# Binding a basic, tryptophan-bearing surface of an Mrr protein

The site on the Mrr restriction system protein from Marine Group I is chemically mixed. Lysines and arginines surround two exposed tryptophans, and a loop at one edge offers backbone groups for hydrogen bonding. A helical minibinder of 86 residues has to accommodate these charges while covering the aromatic surface between them. Every structure and effect described here is a prediction, with no input from binding measurements.

Target sequence, possibly one domain of the protein: MAYPPESQVRLPLLRFAKDGKLKSVLDAEKYLSKRFKLTNAEINRTKKSGNERLFLHRVRWSRTILKYSGLVSDPKTGFFKITPGGLKILKNPPPVLNDKFLSQFPEFKKWRRRKK

Starting binder: SEELREAVRLARELIEAIRSRSPKAQAIFSELMKKGTAYALETGDPELYEAFSEEAEEKSAESVKSGDPAAIEKLLKILERKLASQ

Structure prediction before any mutation:
């Protein structure tokens, strides 16, 4: 089974946080690895540079995108918590939280403009 | 910042290692990606986020493998501009 691309990690990550409690990024990786049925070899696969496990990177990137879309907050380093905006999305979520969908959020647009 | 200065230094060293076909290039590449990714996540800078993205890292890895430093030179220009703006 192919790795989920980072864009497909976003909604499951948001759902992991749906109970409103503070969530660890490392715990999210463990949970999602099981949910995607990643083998040990897949869990241990690294980025090309060898600097980080690839799936962990995708979880960290997904969390950052959710943060700058206003769907989670990070009140403590290495942790995150769903926002009211994130809970609203979970009531009727799109199939994938892709960049096109997220572009409707003012927070996401503001964050992308910092690039200039 | 000290992290950004270190990333610039590593990018310069990597370009030299690529040009000289040094066996150290892979280790320098790994350290550069580690420092740059951490800095991008800490600052939330969207340009650095793109520059150290999985896709950008793949292009940089190909640059290291092929002996053509172009992707690293592009990354260095971004880092230097960020450093100059501090």
């Amino acid at each position: 089974m192919a790795y989920p691309p980072e864009s497909q990690v976003r909604l499951p990550l948001l759902r992991f946080a749906k109970d409103g409690k503070l969530k660890s990024v490392l715990d999210a990786e463990k949970y999602l690895s099981k949910r995607f049925k990643l083998t040990n070899a897949e869990i241990n696969r690294t980025k090309k540079s060898g600097n980080e496990r690839l799936f962990l990177h995708r979880v960290r990137w997904s969390r950052t995108i959710l943060k700058y879309s206003g769907l989670v907050s990070d009140p403590k380093t290495g942790f995150f918590k769903i926002t009211p905006g994130g809970l609203k999305i979970l009531k009727n979520p799109p199939p994938v939280l892709n960049d096109k969908f997220l572009s409707q959020f003012p927070e996401f647009k503001k964050w992308r403009r910092r690039k200039k | 910042s000290e992290e950004l200065r270190e990333a610039v230094r590593l990018a310069r060293e990597l370009i030299e290692a690529i040009r000289s076909r040094s066996p150290k290039a892979q280790a320098i590449f790994s350290e550069l990606m580690k420092k740059g990714t951490a800095y991008a996540l800490e600052t939330g800078d969207p340009e650095l986020y793109e520059a150290f993205s999985e896709e950008a890292e793949e292009k940089s890895a190909e640059s290291v493998k092929s002996g053509d430093p172009a992707a690293i030179e592009k990354l260095l220009k971004i880092l230097e501009r960020k450093l100059a703006s501090q």

In the starting model, binder helix 2 runs from the target loop at Lys47–Asn51 to target Trp61. Helix 3 lies against the target's Trp61 and Trp111, and helix 4 presents glutamates to its Lys47 and Arg58. Substitutions always refer to the binder, and each mutant is made from, and compared with, the best design so far.

## The Lys47–Asn51 loop and Trp61 of the target

In S30F/Y49E/E57D, two substitutions face the loop, where binder Ser30 and Glu57 hydrogen-bond to target Ser49 and Glu57 also pairs with target Lys47. The third replaces a tyrosine resting on the target's Trp61, Thr64 and Trp111. The mutant is about level by the score, and the starting design is kept. Asp57 preserves the salt bridge, Phe30 lies on the loop, and Glu49 gives up Trp111 but pairs with target Arg63. Gains and losses may cancel.

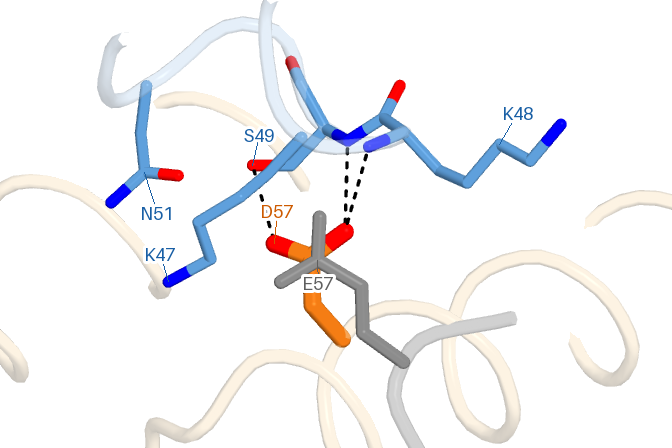
Close-up of E57D with the old side chain in gray, the new one in orange, and target Lys47, Lys48, Ser49 and Asn51 in blue. Dashes in these pictures mark polar contacts in a single prediction; the discussion ignores those that don't recur across predictions.

Q26R/Y49F/F52K removes the hydroxyl of binder Tyr49 and changes two residues that only graze the target, Gln26 at the loop and Phe52 at His57 and Trp61. It is predicted to bind worse. Phe49 keeps the tyrosine's packing, while neither new cation finds a steady partner and binder Glu57 loses part of its hold on the loop. Extra positive charge may be unwelcome near this basic surface.

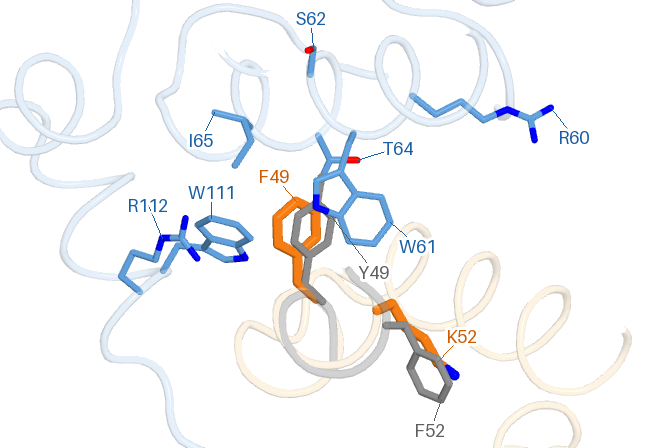
Y49F and F52K with target Arg60, Trp61, Thr64, Ile65 and Trp111.

M33H/P46Q/S53M alters binder Met33, which contacts the loop's Ser49 and Asn51; Pro46, which sits against target Trp111, Arg114 and Lys115; and Ser53, at the edge of target Trp61. Predicted binding is much worse. Met53 reaches target His57, but His33 lacks the backbone hydrogen bond to Asn51, and Gln46 leaves the proline's partners for Trp61. The binder appears to shift, perhaps because the compact proline helped seat helix 3.

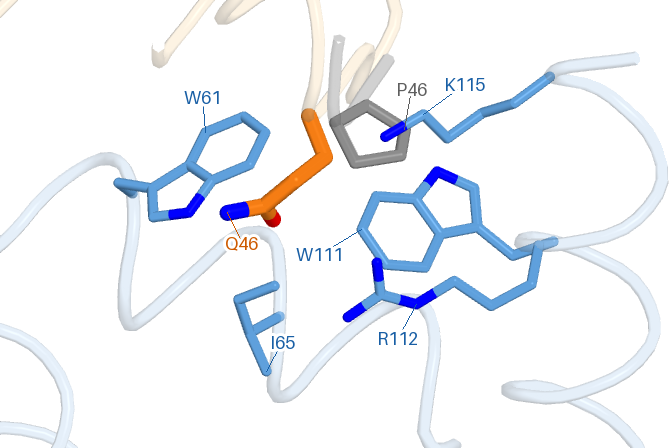
P46Q, with the old binder laid onto the new pose, beside target Trp61, Ile65, Trp111, Arg112 and Lys115.

E47W/Y49W/S53L enlarges binder Glu47, which lies against target Lys115, along with Tyr49 between the target tryptophans and the peripheral Ser53. This mutant is inferior by the score. Trp47 still meets Lys115, Leu53 touches nothing steadily, and Trp49 exchanges target Thr64 for Ile65. Binder Thr37 comes off Trp61, suggesting that the larger ring disturbs the neighbouring fit.

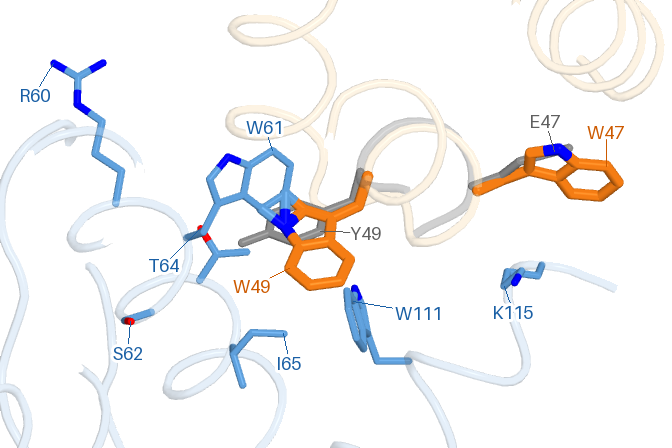
Y49W and E47W with target Trp61, Thr64, Ile65, Trp111 and Lys115.

K24D/Q26E/F52M/E57Q adds acids at two binder positions with little or no contact, replaces the loosely engaged Phe52, and neutralizes Glu57, the partner of target Lys47. The prediction is for worse binding. Met52 settles on target Trp61, and Gln57 hydrogen-bonds to the loop but cannot form a salt bridge. The new acids make no steady contact, so a well-placed charge may matter more than net charge.

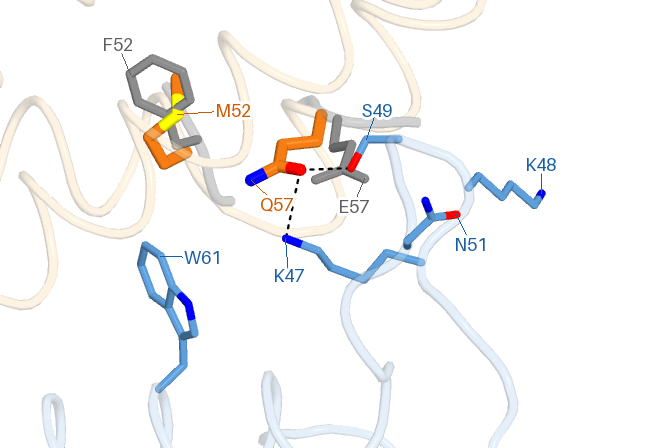
E57Q and F52M with target Lys47, Lys48, Ser49, Asn51 and Trp61.

A7L/T37N/F52M changes binder Ala7, away from the interface in helix 1; Thr37, which rests on target Trp61; and Phe52 again. The mutant is predicted to bind better and becomes the best design so far. Asn37 stays on Trp61 and adds hydrogen bonds to target Lys47 and His57, while Leu7 and Met52 contribute little or no contact. An amide that can both donate and accept hydrogen bonds plausibly suits this polar border, although its effect is not isolated.

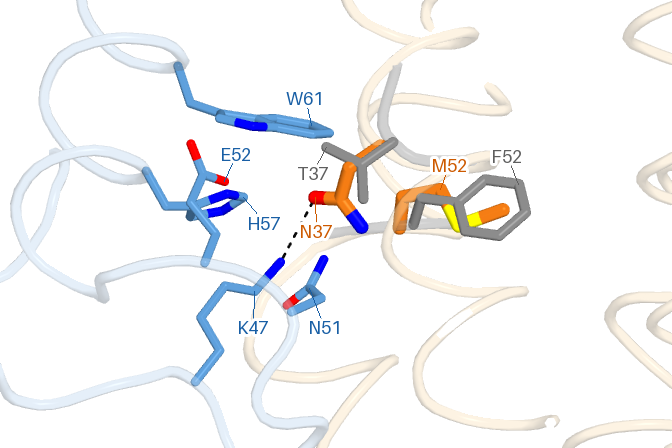
T37N and F52M with target Lys47, Asn51, Glu52, His57 and Trp61.

F29L/S30N/E47F/R81Y replaces binder Phe29 and Ser30, which meet target Ser49 by packing and by a backbone hydrogen bond, respectively. Glu47 now only brushes the target's C terminus, and Arg81 makes no steady contact. By the score, the result is inferior. Leu29 and Asn30 both lie against Ser49, and Phe47 reaches target Arg114 and Lys115. However, hydrogen bonds to the target's Ser49, Asn51 and His57 disappear, which may outweigh the added packing.

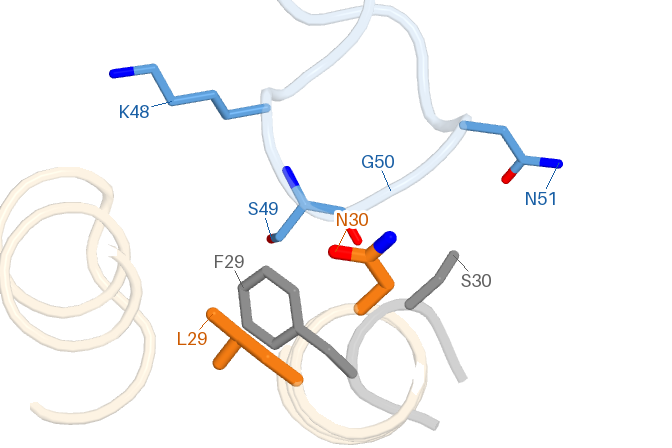
S30N and F29L with target Lys48, Ser49, Gly50 and Asn51.

## Target Trp111 and the flanking charges

A40Y/G44W/E57H puts rings in place of binder Ala40, close to target Trp61; Gly44, whose backbone hydrogen-bonds to target Trp111; and Glu57, paired with target Lys47. It is far inferior by the score. The model finds no reliable binding arrangement, so new contacts cannot be assigned. Crowding at two small residues and loss of the acid are both plausible causes.

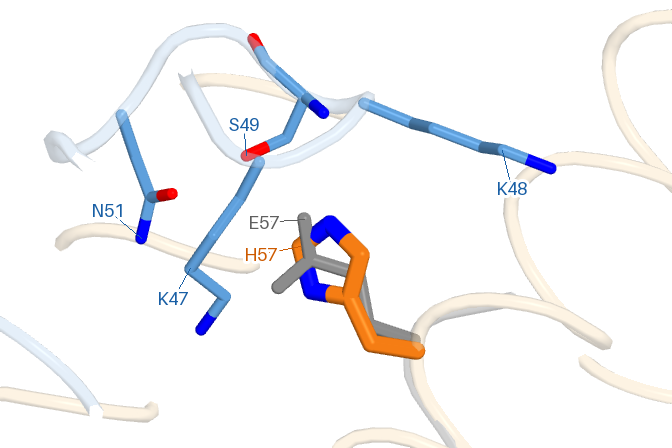
E57H with target Lys47, Lys48, Ser49 and Asn51.

P46F/E54Y/E57W/S85W makes four binder residues aromatic. Pro46 lies against target Trp111, Arg112 and Arg114, the two glutamates pair with target Arg58 and Lys47, and Ser85 skims target Lys116. This combination is predicted to bind much worse. Its placement on the target is uncertain, but removing both acids while adding so much bulk probably spoils the fit.

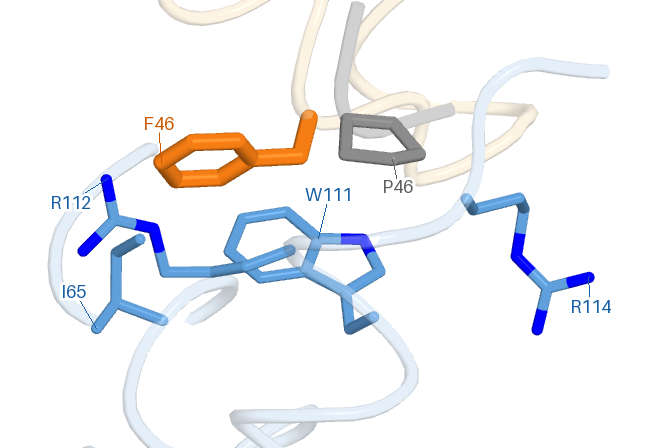
P46F with target Ile65, Trp111, Arg112 and Arg114.

S30N/K34F/E50Y changes binder Ser30, hydrogen-bonded to the target loop; Lys34, marginally in contact with target Asn51; and Glu50, which forms a salt bridge with target Arg112. The mutant is superior by the score, and all three substitutions are carried forward. Tyr50 packs against the target's Asp99, Trp111 and Arg112 and hydrogen-bonds to Asp99. Asn30 rests on the loop, and Phe34 has no steady partner. Tyrosine probably offers more than the exposed ion pair did, since its ring covers surface while its hydroxyl meets a carboxylate.

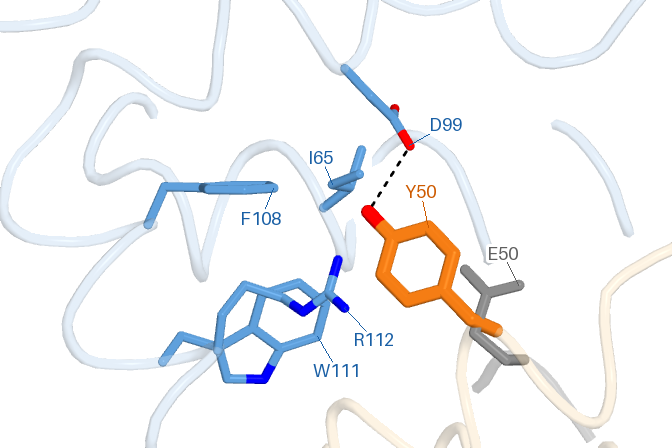
E50Y with target Ile65, Asp99, Phe108, Trp111 and Arg112.

N30S/N37S/Y50E reverses two of those changes, at the target loop and at target Asp99, and shortens binder Asn37, now resting on target His57 and Trp61. The predicted binding is far worse. Ser30 and Glu50 recover their earlier polar contacts, but the tyrosine's packing is gone and Ser37 scarcely reaches the target. This supports a role for Tyr50 and Asn37 without separating the two.

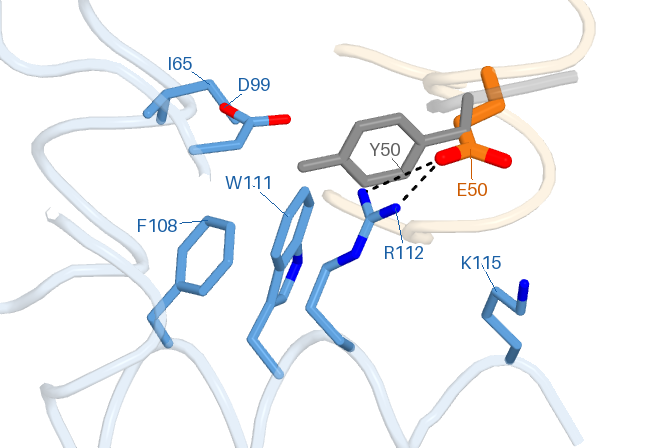
Y50E with target Asp99, Phe108, Trp111, Arg112 and Lys115.

N30W/E54K/E57K/K82Q reverses the charge of the binder glutamates paired with target Arg58 and Lys47. It also changes Asn30, on the target loop, and Lys82, which grazes target Lys116. The score places it far below the best design so far. No dependable complex emerges, consistent with repulsion where two salt bridges stood.

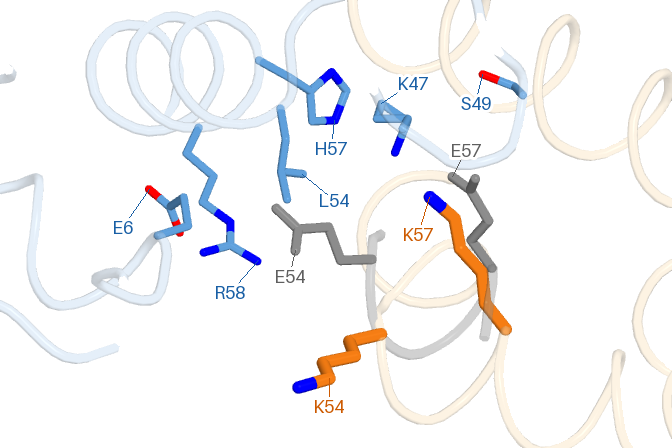
E54K and E57K with target Lys47, Ser49, Leu54, His57 and Arg58.

E31A/T43Q/E54F replaces binder Glu31, which has no steady contact; Thr43, whose backbone hydrogen-bonds to target Arg114; and Glu54, which lies on target His57 and pairs with Arg58. It is predicted to bind much worse. Phe54 packs against target Leu54 and Arg58 without the salt bridge, and Gln43 loses the hydrogen bond. Nonpolar contact seems a poor exchange for these polar interactions.

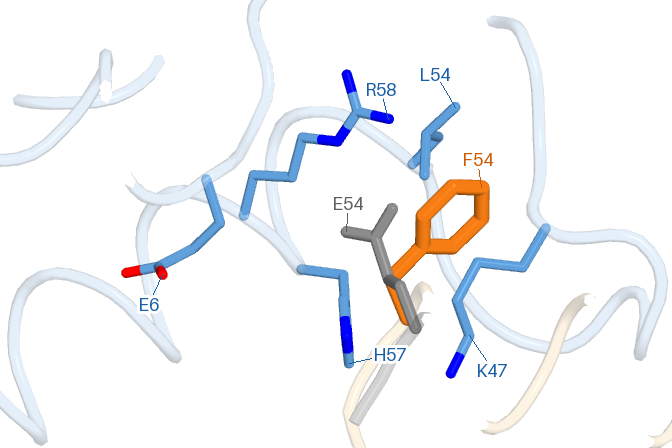
E54F with target Lys47, Leu54, His57 and Arg58.

P46Y/S53K/E57R substitutes the binder proline beside target Trp111, the serine near target Trp61, and the glutamate paired with target Lys47. The outcome is far inferior by the score. The binder cannot be placed with confidence; an arginine facing Lys47 and a bulky ring at the proline's site could each be responsible.

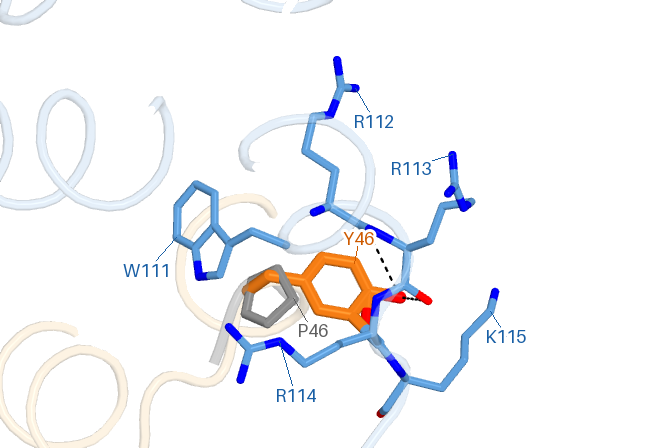
P46Y with target Trp111, Arg112, Arg113, Arg114 and Lys115.

## The target surface facing helices 2 and 3

R21K/M33V/A61S/S66K includes only one binder residue in steady contact, Met33, which lies on target Ser49. The mutant is predicted to bind better and becomes the best design so far. Val33 covers both Ser49 and Gly50 of the loop, and the backbone of binder Gly44 gains a hydrogen bond to target Arg114. The shorter side chain may sit more snugly, but the contacts explain the gain only in part, and the other three substitutions could act indirectly.

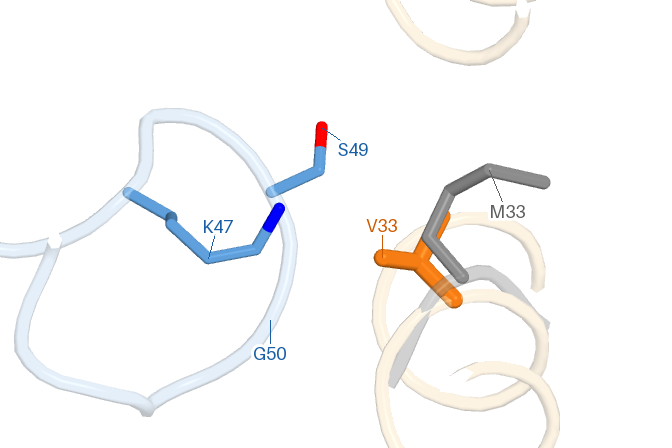
M33V with target Lys47, Ser49 and Gly50.

F34R/N37H/P46M/Y50F alters binder Phe34, now on target Gly50; Asn37, on target His57 and Trp61; and Pro46 and Tyr50, both against target Trp111. Much worse binding is predicted. Arg34 and Phe50 have no steady contacts, His37 keeps only Trp61, and Met46 loses target Arg114. The disengagement of Phe50 suggests that the tyrosine's hydrogen bond to target Asp99 helps hold its ring in place.

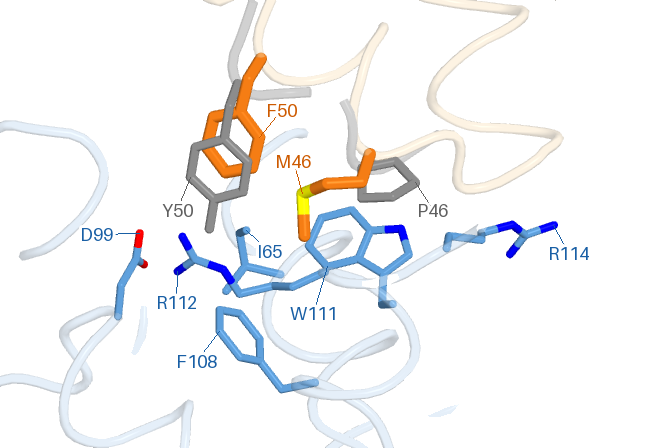
P46M and Y50F with target Asp99, Phe108, Trp111, Arg112 and Arg114.

Q26K/V33E/Y49H/Y50G changes binder Gln26 and Val33, near and on the target loop, together with both helix 3 tyrosines. Tyr49 now spans the target's Trp61, Thr64, Ile65 and Trp111 and hydrogen-bonds to the Trp61 backbone, while Tyr50 reaches target Asp99. The mutant is greatly inferior by the score. His49 finds target Glu6 but leaves Thr64, Glu33 loses target Gly50, and Gly50 of the binder makes no steady contact. Lost aromatic packing is a likely cause, and glycine may also weaken the helix.

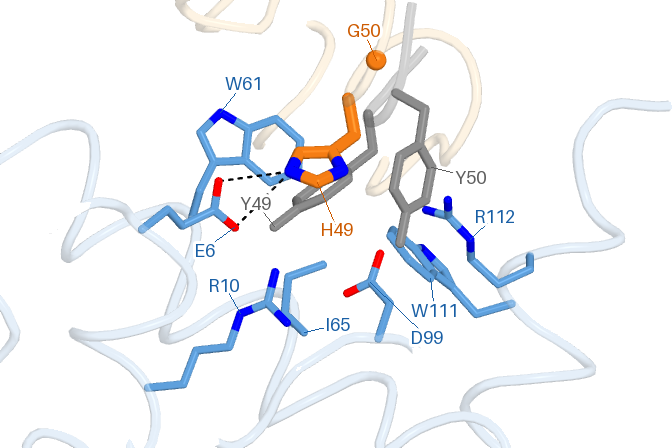
Y49H and Y50G with target Glu6, Trp61, Ile65, Asp99, Trp111 and Arg112.

F34L/N37M/Y49H replaces binder Phe34 on the target loop, Asn37 on target His57 and Trp61, and Tyr49 between the tryptophans. It is predicted to bind far worse. His49 retains the tyrosine's packing partners, but Met37 moves from Trp61 toward target Lys47, and both Leu34 and binder Phe29 lose the loop. A less well seated helix 2 may account for the drop.

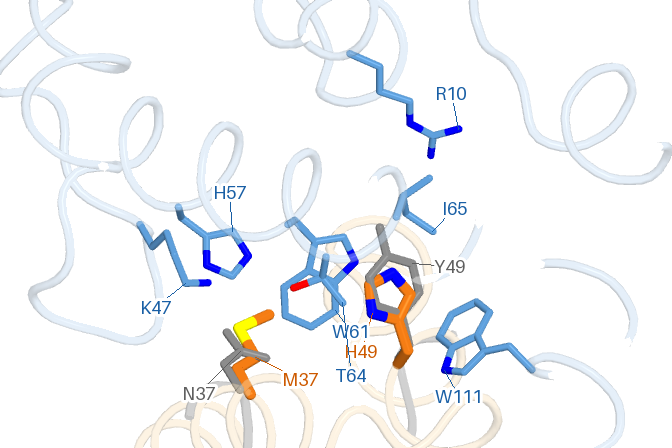
Y49H and N37M with target Lys47, His57, Trp61, Thr64, Ile65 and Trp111.

## The interface as a whole

The best design overall combines A7L/T37N/F52M, S30N/K34F/E50Y and R21K/M33V/A61S/S66K. It is predicted to bind far better than the starting design, and its interface is modelled with confidence.

Final binder: SEELRELVRLARELIEAIRSKSPKAQAIFNELVFKGNAYALETGDPELYYAMSEEAEEKSSESVKKGDPAAIEKLLKILERKLASQ

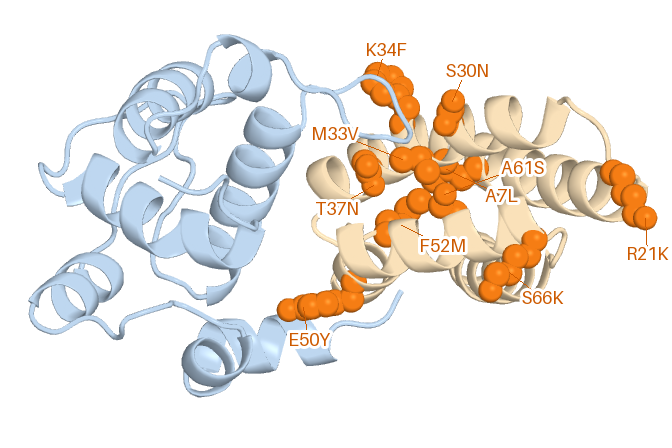
The final complex, with the target in pale blue, the binder in pale orange, and side chains that differ from the start as orange spheres.

Because substitutions came in groups, the preferences at individual positions are inferences. The predictions favor an aromatic centre, with binder Tyr49 spanning target Trp61 and Trp111, and Tyr50 packing on target Trp111 and Arg112 while hydrogen-bonding to Asp99. Phenylalanine, tryptophan and histidine at binder position 49 appear only in inferior mutants, although glutamate is tolerated in one combination. Beside the tyrosines, compact Gly44 and Pro46 suit the target's Trp111–Arg114 segment.

Along helix 2, the favored residues are Asn37 against target His57 and Trp61, Ala40 and Leu41 on Trp61, and nonpolar Phe29, Val33 and Phe34 on the target loop. Helix 4 needs acids, with Glu54 facing target Arg58 and Glu57, or possibly aspartate, facing target Lys47. The predictions argue against neutralizing or reversing these charges, crowding binder positions 44 and 46, or removing the ring or hydroxyl of Tyr50.